User: A lysine on a strand, with its long, positively charged side chain, stands out at this site on the bacterial Cys-tRNA(Pro)/Cys-tRNA(Cys) deacylase. I have a 91-residue minibinder to consider against it.

Target: MTPAVKMLEKAGIGFALATYEHDARHPAYGEEAVDALGLATHEVFKTLLARLDTGQLVMALVPVSDQLDLKALARAAGARKAHLADAEEAERATGYVIGGISPLGQKKRLPAFIDASAESLEQLYVSGGRRGLEICLAPADLIGLLNGLFTSLAR

Starting binder: DDEEDLENAIKVLEKVQKRAGDKLNLRGFLDLIKKEAGLDPEDFAEVIEHVLSQQMTDFEGMLKMLVETANKMSGKNIDYEKVINKVKKEQ

Co-folded model of the target and the binder:
């Protein structure tokens, strides 16, 4: 069990697991989950880390099919600029490996911003903390666990 | 300021390249793609950021996606193999 799954179990949050056999040759890991599990792309969210010009590291969740608007993220976080963290930085901060970064159960609590499109969904999918494992849960439960903010981040 | 955003995106991609052990002249590759696509710094930064956001571990796959993304944004038909071969020949 991953730290993400353990966090959900301890919190008593309703969730489902979806697993698939991953292919090392697949170019985009988030799209691999969509294809393998037959999911709607707007319900599957990728977890990205960004460094603000203030030096703070934050977490952003956007649909796998969308691009993260770094300027919107910076504004939501009260900063001037943001840039994506590299893989080593993201792994060190979260305790996960790139391609399987979950927003849940990370080593450190990061400020969390979730694209506004999530708010109207009954359920969404995020990485369960390893490639080939997705967690399905309600957006309201996710935002509550992360103490996060719904905001427009996708373009 | 757009040049700064592009430089930051390139630096992040360079760190990913180093971790992958890739030896390509990355800046030379990026310069050629940006020039052939005719993209300004803001648009080209978005191309790089899109590729980075896919959280890939296959660096060659990332470069192929970078060319694909640049083509979609610019409407060009840049050939990854021709560009990569030109860069490697000049290394």
């Amino acid at each position: 069990m991953t730290p993400a799954v353990k966090m959900l179990e301890k919190a008593g949050i309703g969730f489902a697991l979806a697993t698939y056999e991953h292919d090392a040759r697949h170019p985009a890991y988030g799209e691999e989950a969509v294809d393998a599990l037959g999911l709607a792309t707007h319900e599957v969210f990728k977890t990205l880390l960004a460094r603000l010009d203030t030096g703070q590291l934050v977490m952003a969740l956007v649909p796998v099919s969308d691009q993260l608007d770094l300027k919107a993220l910076a504004r939501a976080a009260g900063a001037r600029k943001a840039h994506l963290a590299d893989a080593e930085e993201a792994e060190r901060a979260t305790g996960y490996v790139i391609g399987g970064i979950s927003p849940l159960g990370q080593k450190k609590r990061l400020p969390a911003f979730i694209d506004a499109s999530a708010e109207s969904l009954e359920q969404l999918y995020v990485s369960g903390g390893r490639r080939g494992l997705e967690i399905c849960l309600a957006p309201a439960d996710l935002i509550g666990l992360l103490n996060g903010l719904f905001t427009s981040l996708a373009r | 300021d757009d040049e700064e955003d592009l430089e930051n995106a390139i630096k992040v991609l360079e760190k990913v390249q180093k971790r992958a052990g890739d030896k390509l002249n990355l800046r030379g590759f990026l310069d050629l793609i940006k020039k052939e696509a005719g993209l300004d710094p803001e648009d080209f930064a978005e191309v790089i950021e899109h590729v980075l956001s896919q959280q890939m571990t296959d660096f060659e796959g990332m470069l192929k996606m970078l060319v694909e993304t640049a083509n979609k944004m610019s409407g060009k038909n840049i050939d990854y193999e021709k560009v990569i071969n030109k860069v490697k020949k000049e290394q």

Advisor: That lysine is the target's K46. All structures and outcomes here come from computation, and no affinity is measured. Each design makes replacements in the template, meaning the best binder so far.

User: How should R19Y rank against the template?

Advisor: Far below it, by prediction. In the binder's first helix, R19 rests against target A87 and forms a salt bridge with target E91. Tyrosine lacks the charge for that bridge, and no reliable complex emerges.

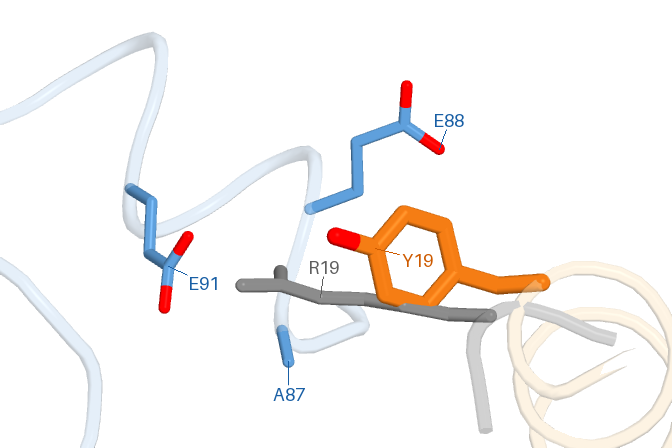
R19Y near target A87, E88 and E91, with the old side chain gray, the new one orange and target residues blue. The close-ups each come from a single predicted structure, whose polar contacts are dashed; some don't hold up in repeat predictions, and the text doesn't count them.

User: Characterise the outcome of D5E.

Advisor: Predicted binding is severely impaired. D5, also in helix 1, pairs with target K81. Glutamate keeps the charge and adds a carbon, yet the binder's placement becomes uncertain. The contacts do not explain so large a loss.

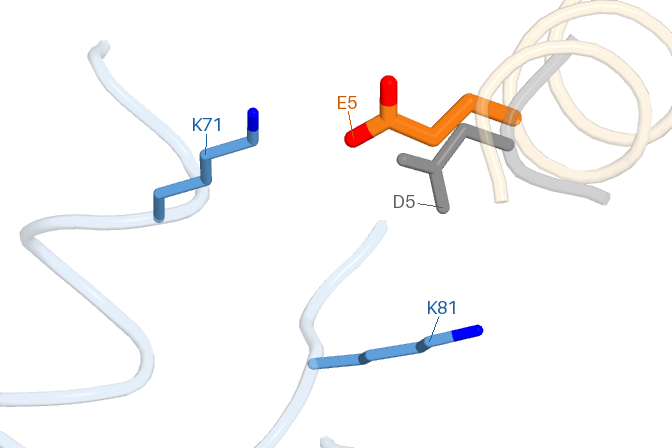
D5E with target K71 and K81.

User: Would ordering E49Q give me a better binder?

Advisor: No, a worse one is expected. E49 in helix 3 lies against target L70. Glutamine is similar in shape but gives no dependable model, so the negative charge may matter even without a salt bridge.

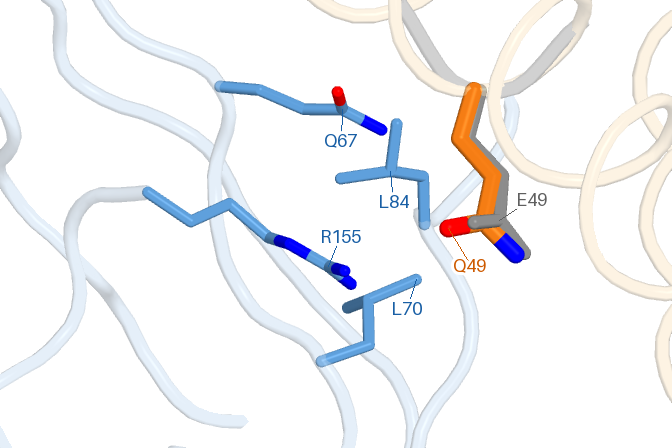
E49Q with target Q67, L70, L84 and R155.

User: Gain, loss or no change from H50F?

Advisor: A large predicted gain. In helix 3, H50 only grazes target Q67, whereas phenylalanine lies along the target loop of S65, D66 and Q67. The larger, nonpolar ring probably covers that surface better. Binder M56 and M65 also meet target Y29, while binder T57 leaves it. H50F enters the template.

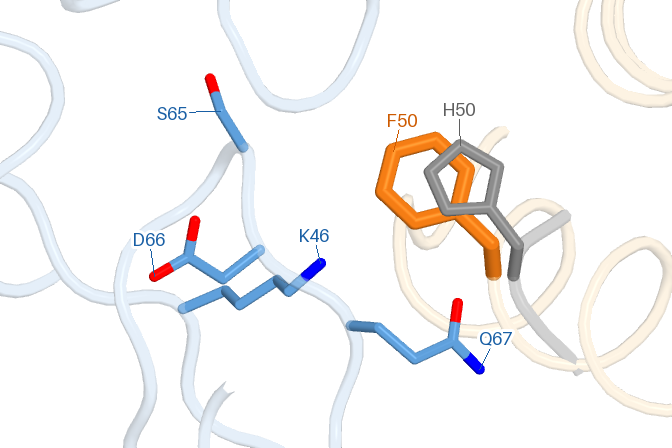
H50F with target K46, S65, D66 and Q67.

User: Where does S53L rank?

Advisor: Far below the template in the predictions. S53, in helix 3, hydrogen-bonds to target K46 and sits against target L48. Leucine removes the hydroxyl and adds bulk, either of which might explain why no convincing complex forms.

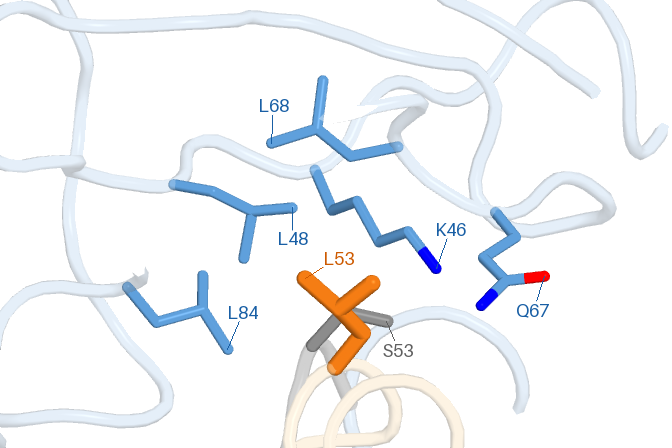
S53L with target K46, L48, Q67, L68 and L84.

User: How does N8H affect binding?

Advisor: Predicted binding improves. N8 in helix 1 has no consistent partner, but histidine reaches target H83, plausibly adding useful contact area. Binder D5 also gains a hydrogen bond to H83, although binder contacts with target A87 and Y29 fall away. The template takes on N8H.

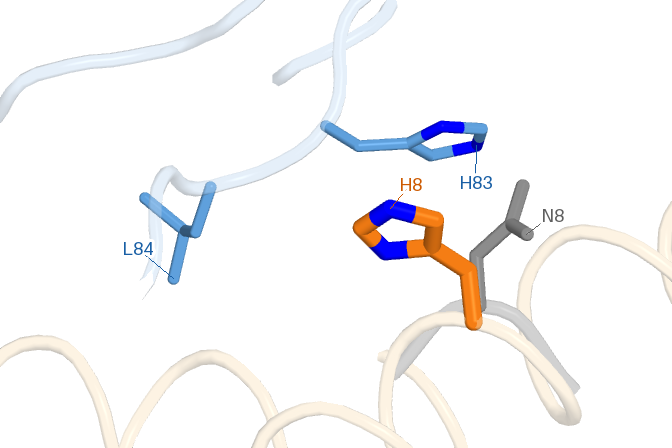
N8H with target H83 and L84.

User: Would Q54E be a better binder to order?

Advisor: No, it is predicted to be much worse. Q54 in helix 3 hydrogen-bonds to target K46. Glutamate makes this a salt bridge but comes near the like-charged target E31, and binder F50 loses target D66. Those costs may outweigh the bridge in this template.

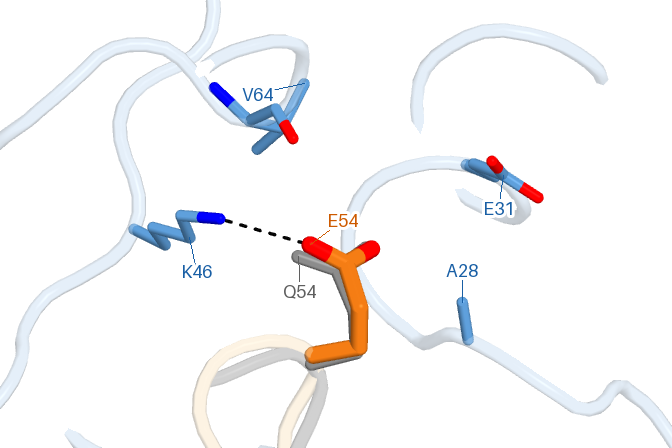
Q54E with target A28, E31, K46 and V64.

User: Gain or loss from D1Y/Q54I?

Advisor: A large computed loss, with no trustworthy placement. D1, at the binder's tip, only brushes target K81, while isoleucine cannot keep Q54's hydrogen bond to target K46. Neither replacement can be blamed alone.

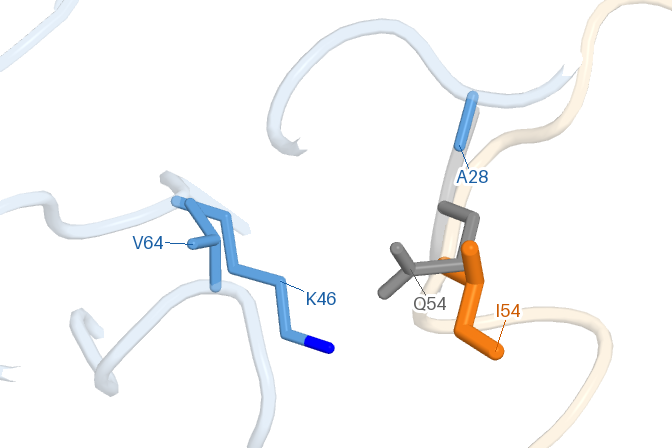
Q54I with target A28, K46 and V64.

User: How does F50N compare with the template?

Advisor: It is predicted to rank far below, and its position on the target is unresolved. Small, polar asparagine presumably cannot replace the ring's broad contact with target S65, D66 and Q67.

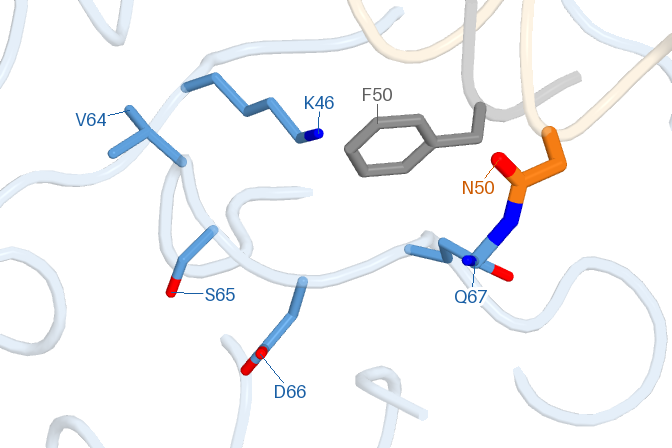
F50N with target K46, V64, S65, D66 and Q67.

User: Characterise the effect of Q55F.

Advisor: Modelled binding is badly impaired. Q55, in the loop after helix 3, touches target L48 and I98 and hydrogen-bonds to the backbone of target T47. Phenylalanine keeps the nonpolar contacts but loses that bond, a likely cause. Binder R19 also loses its bridge to target E91, though binder E4 gains one to target K81.

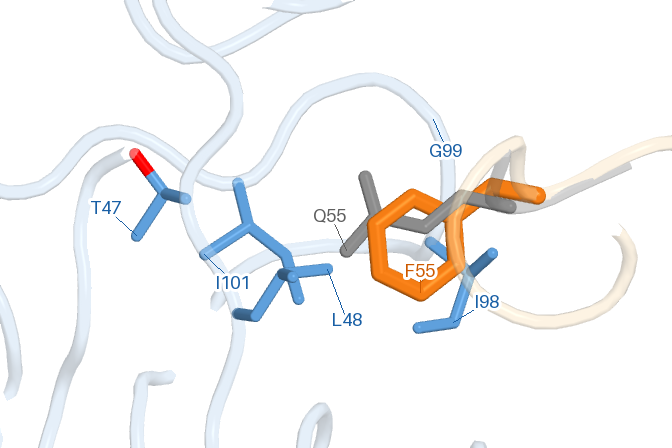
Q55F with target T47, L48, I98, G99 and I101.

User: Would ordering D1Y/R19N get me a better binder?

Advisor: No, expect a much worse one, with no reliable binding geometry. Asparagine cannot maintain R19's salt bridge to target E91. That fits the R19Y result, but tyrosine in place of the peripheral D1 could contribute too.

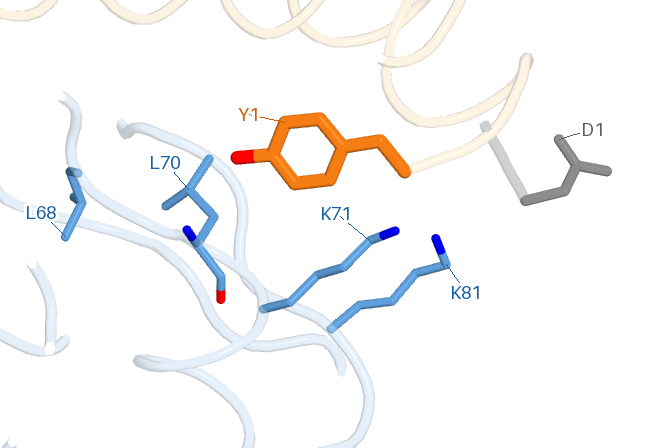
D1Y near target L68, L70, K71 and K81, with the variant laid onto the earlier design's pose.

User: Gain, loss or no change from F50I?

Advisor: A large predicted loss, without a credible complex. Isoleucine is nonpolar but branched and shorter, suggesting that the target's S65 to Q67 loop suits a broad, flat ring rather than just any hydrophobic group.

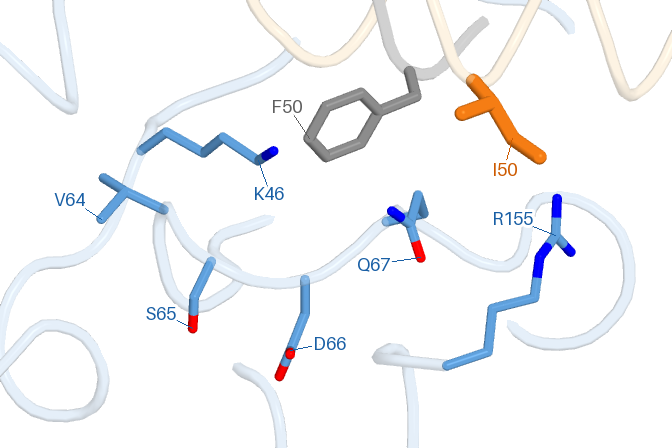
F50I with target K46, V64, S65, D66, Q67 and R155.

User: How should V16D/E46L rank?

Advisor: Above the template, by prediction. In helix 1, V16 has no lasting contact, while aspartate hydrogen-bonds to the backbone of target A87 despite the like-charged target D86 nearby. In helix 3, leucine gives up E46's salt bridge to target R155, keeps the backbone hydrogen bond to target Q67 and nestles against that residue. Binder R19 also regains target A87. The credit cannot be divided, and both replacements join the template.

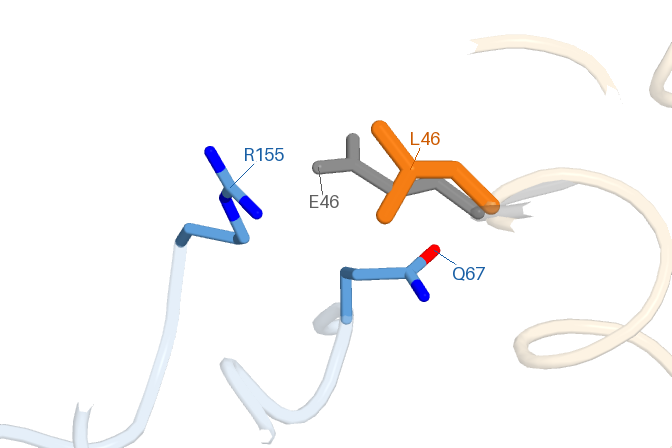
E46L with target Q67 and R155.

User: What does V12W do to binding?

Advisor: It sharply impairs predicted binding. V12 in helix 1 touches target D86, and tryptophan spreads over target L84, A85 and D86. However, binder K15 loses its close fit against D86, and binder D16 its bond to target A87. The bulk probably displaces these neighbours.

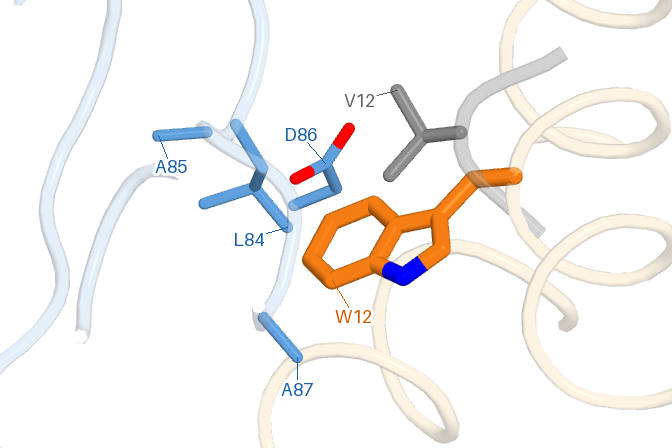
V12W with target L84, A85, D86 and A87.

User: Would L46K/L52E be a better binder to order?

Advisor: No, it is predicted to be far worse, with no settled placement. Binder L46 lies against target Q67, and binder L52, also in helix 3, skims target L84. The new lysine might repel target R155, or the glutamate might be poorly suited to nonpolar surroundings. Their effects are not separated.

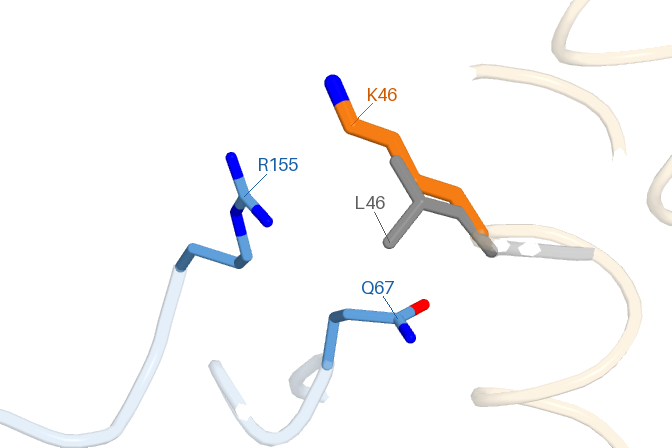
Binder replacement L46K near target Q67 and R155, with the variant laid onto the earlier design's pose.

User: Gain or loss from L52M/S53M?

Advisor: A predicted loss. M52 makes fuller contact with target L84, and M53 reaches target L48, Q67, L68, L70 and L84. But the serine's hydrogen bond to target K46 disappears, and binder L46 and F50 lose some contact. Together with S53L, this suggests serine suits the spot, although L52M may share the blame.

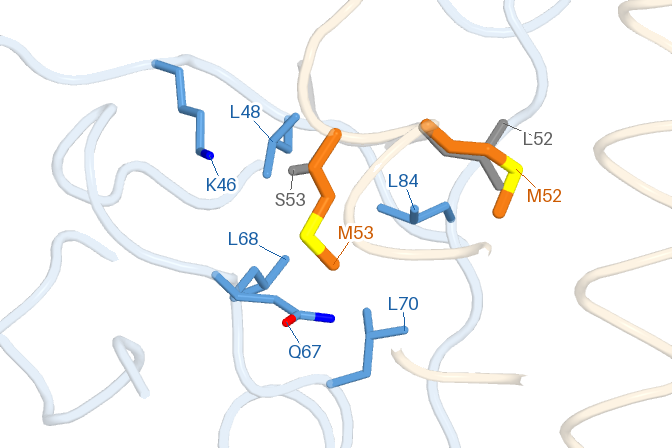
S53M and L52M with target K46, L48, Q67, L68, L70 and L84.

User: Where does H8E/Q54E rank?

Advisor: About level with the template in the predictions. E8 keeps little of the histidine's contact with target H83. E54 again bridges to target K46 while sitting near target E31. Binder E4 gains a bridge to target K81, and binder K15 loses its bridge to target D86. The contacts do not settle why Q54E is tolerated here, as both the template and the accompanying replacement differ. The template stays.

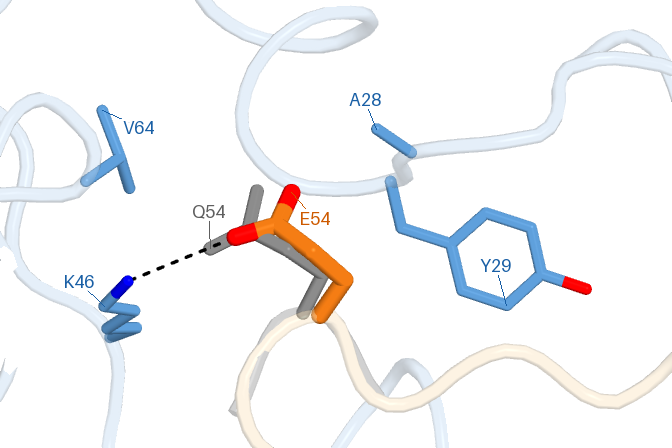
Q54E with target A28, Y29, K46 and V64.

User: Characterise the outcome of R19Q.

Advisor: Predicted binding is impaired. Arginine touches target A87 and bridges to target E91, whereas glutamine only just reaches target A87 and E88. As with the other neutral replacements here, the missing positive charge is a likely cause.

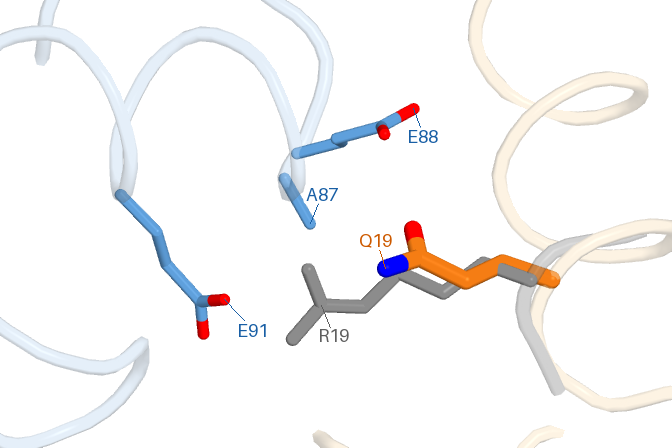
R19Q with target A87, E88 and E91.

User: Which design is best overall?

Advisor: The one carrying N8H/V16D/E46L/H50F. It is predicted to bind far better than the starting binder, and its interface is modelled with confidence.

Final binder: DDEEDLEHAIKVLEKDQKRAGDKLNLRGFLDLIKKEAGLDPEDFALVIEFVLSQQMTDFEGMLKMLVETANKMSGKNIDYEKVINKVKKEQ

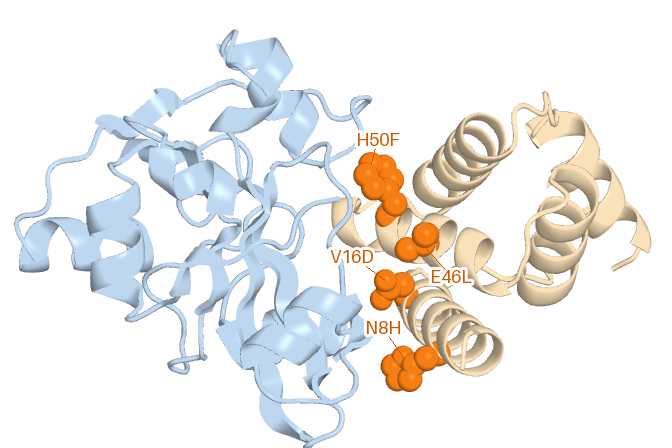
The whole final complex, with the target pale blue, the binder pale orange and side chains that differ from the start as orange spheres.

User: What does this target want from a binder?

Advisor: In and just after the binder's third helix, the predictions favor a broad aromatic ring at 50 against target D66 and Q67, a small hydroxyl at 53 and an amide at 54 for target K46, and glutamine at 55 for the backbone of target T47. They also favor keeping E49 beside target L70.

Along helix 1, they favor a short acid at 5 for target K81, histidine at 8 against target H83, a compact side chain at 12 that leaves binder K15 room at target D86, and arginine at 19 for target E91. Binder D16 and L46 are supported only as a pair.

They disfavor extra bulk at binder positions 12 and 53, neutral residues at 19, smaller side chains at 50, and an aromatic ring at 55. Glutamate at 54 brings no predicted gain in either setting. Around this site, a larger contact surface tends not to pay when it costs an existing hydrogen bond.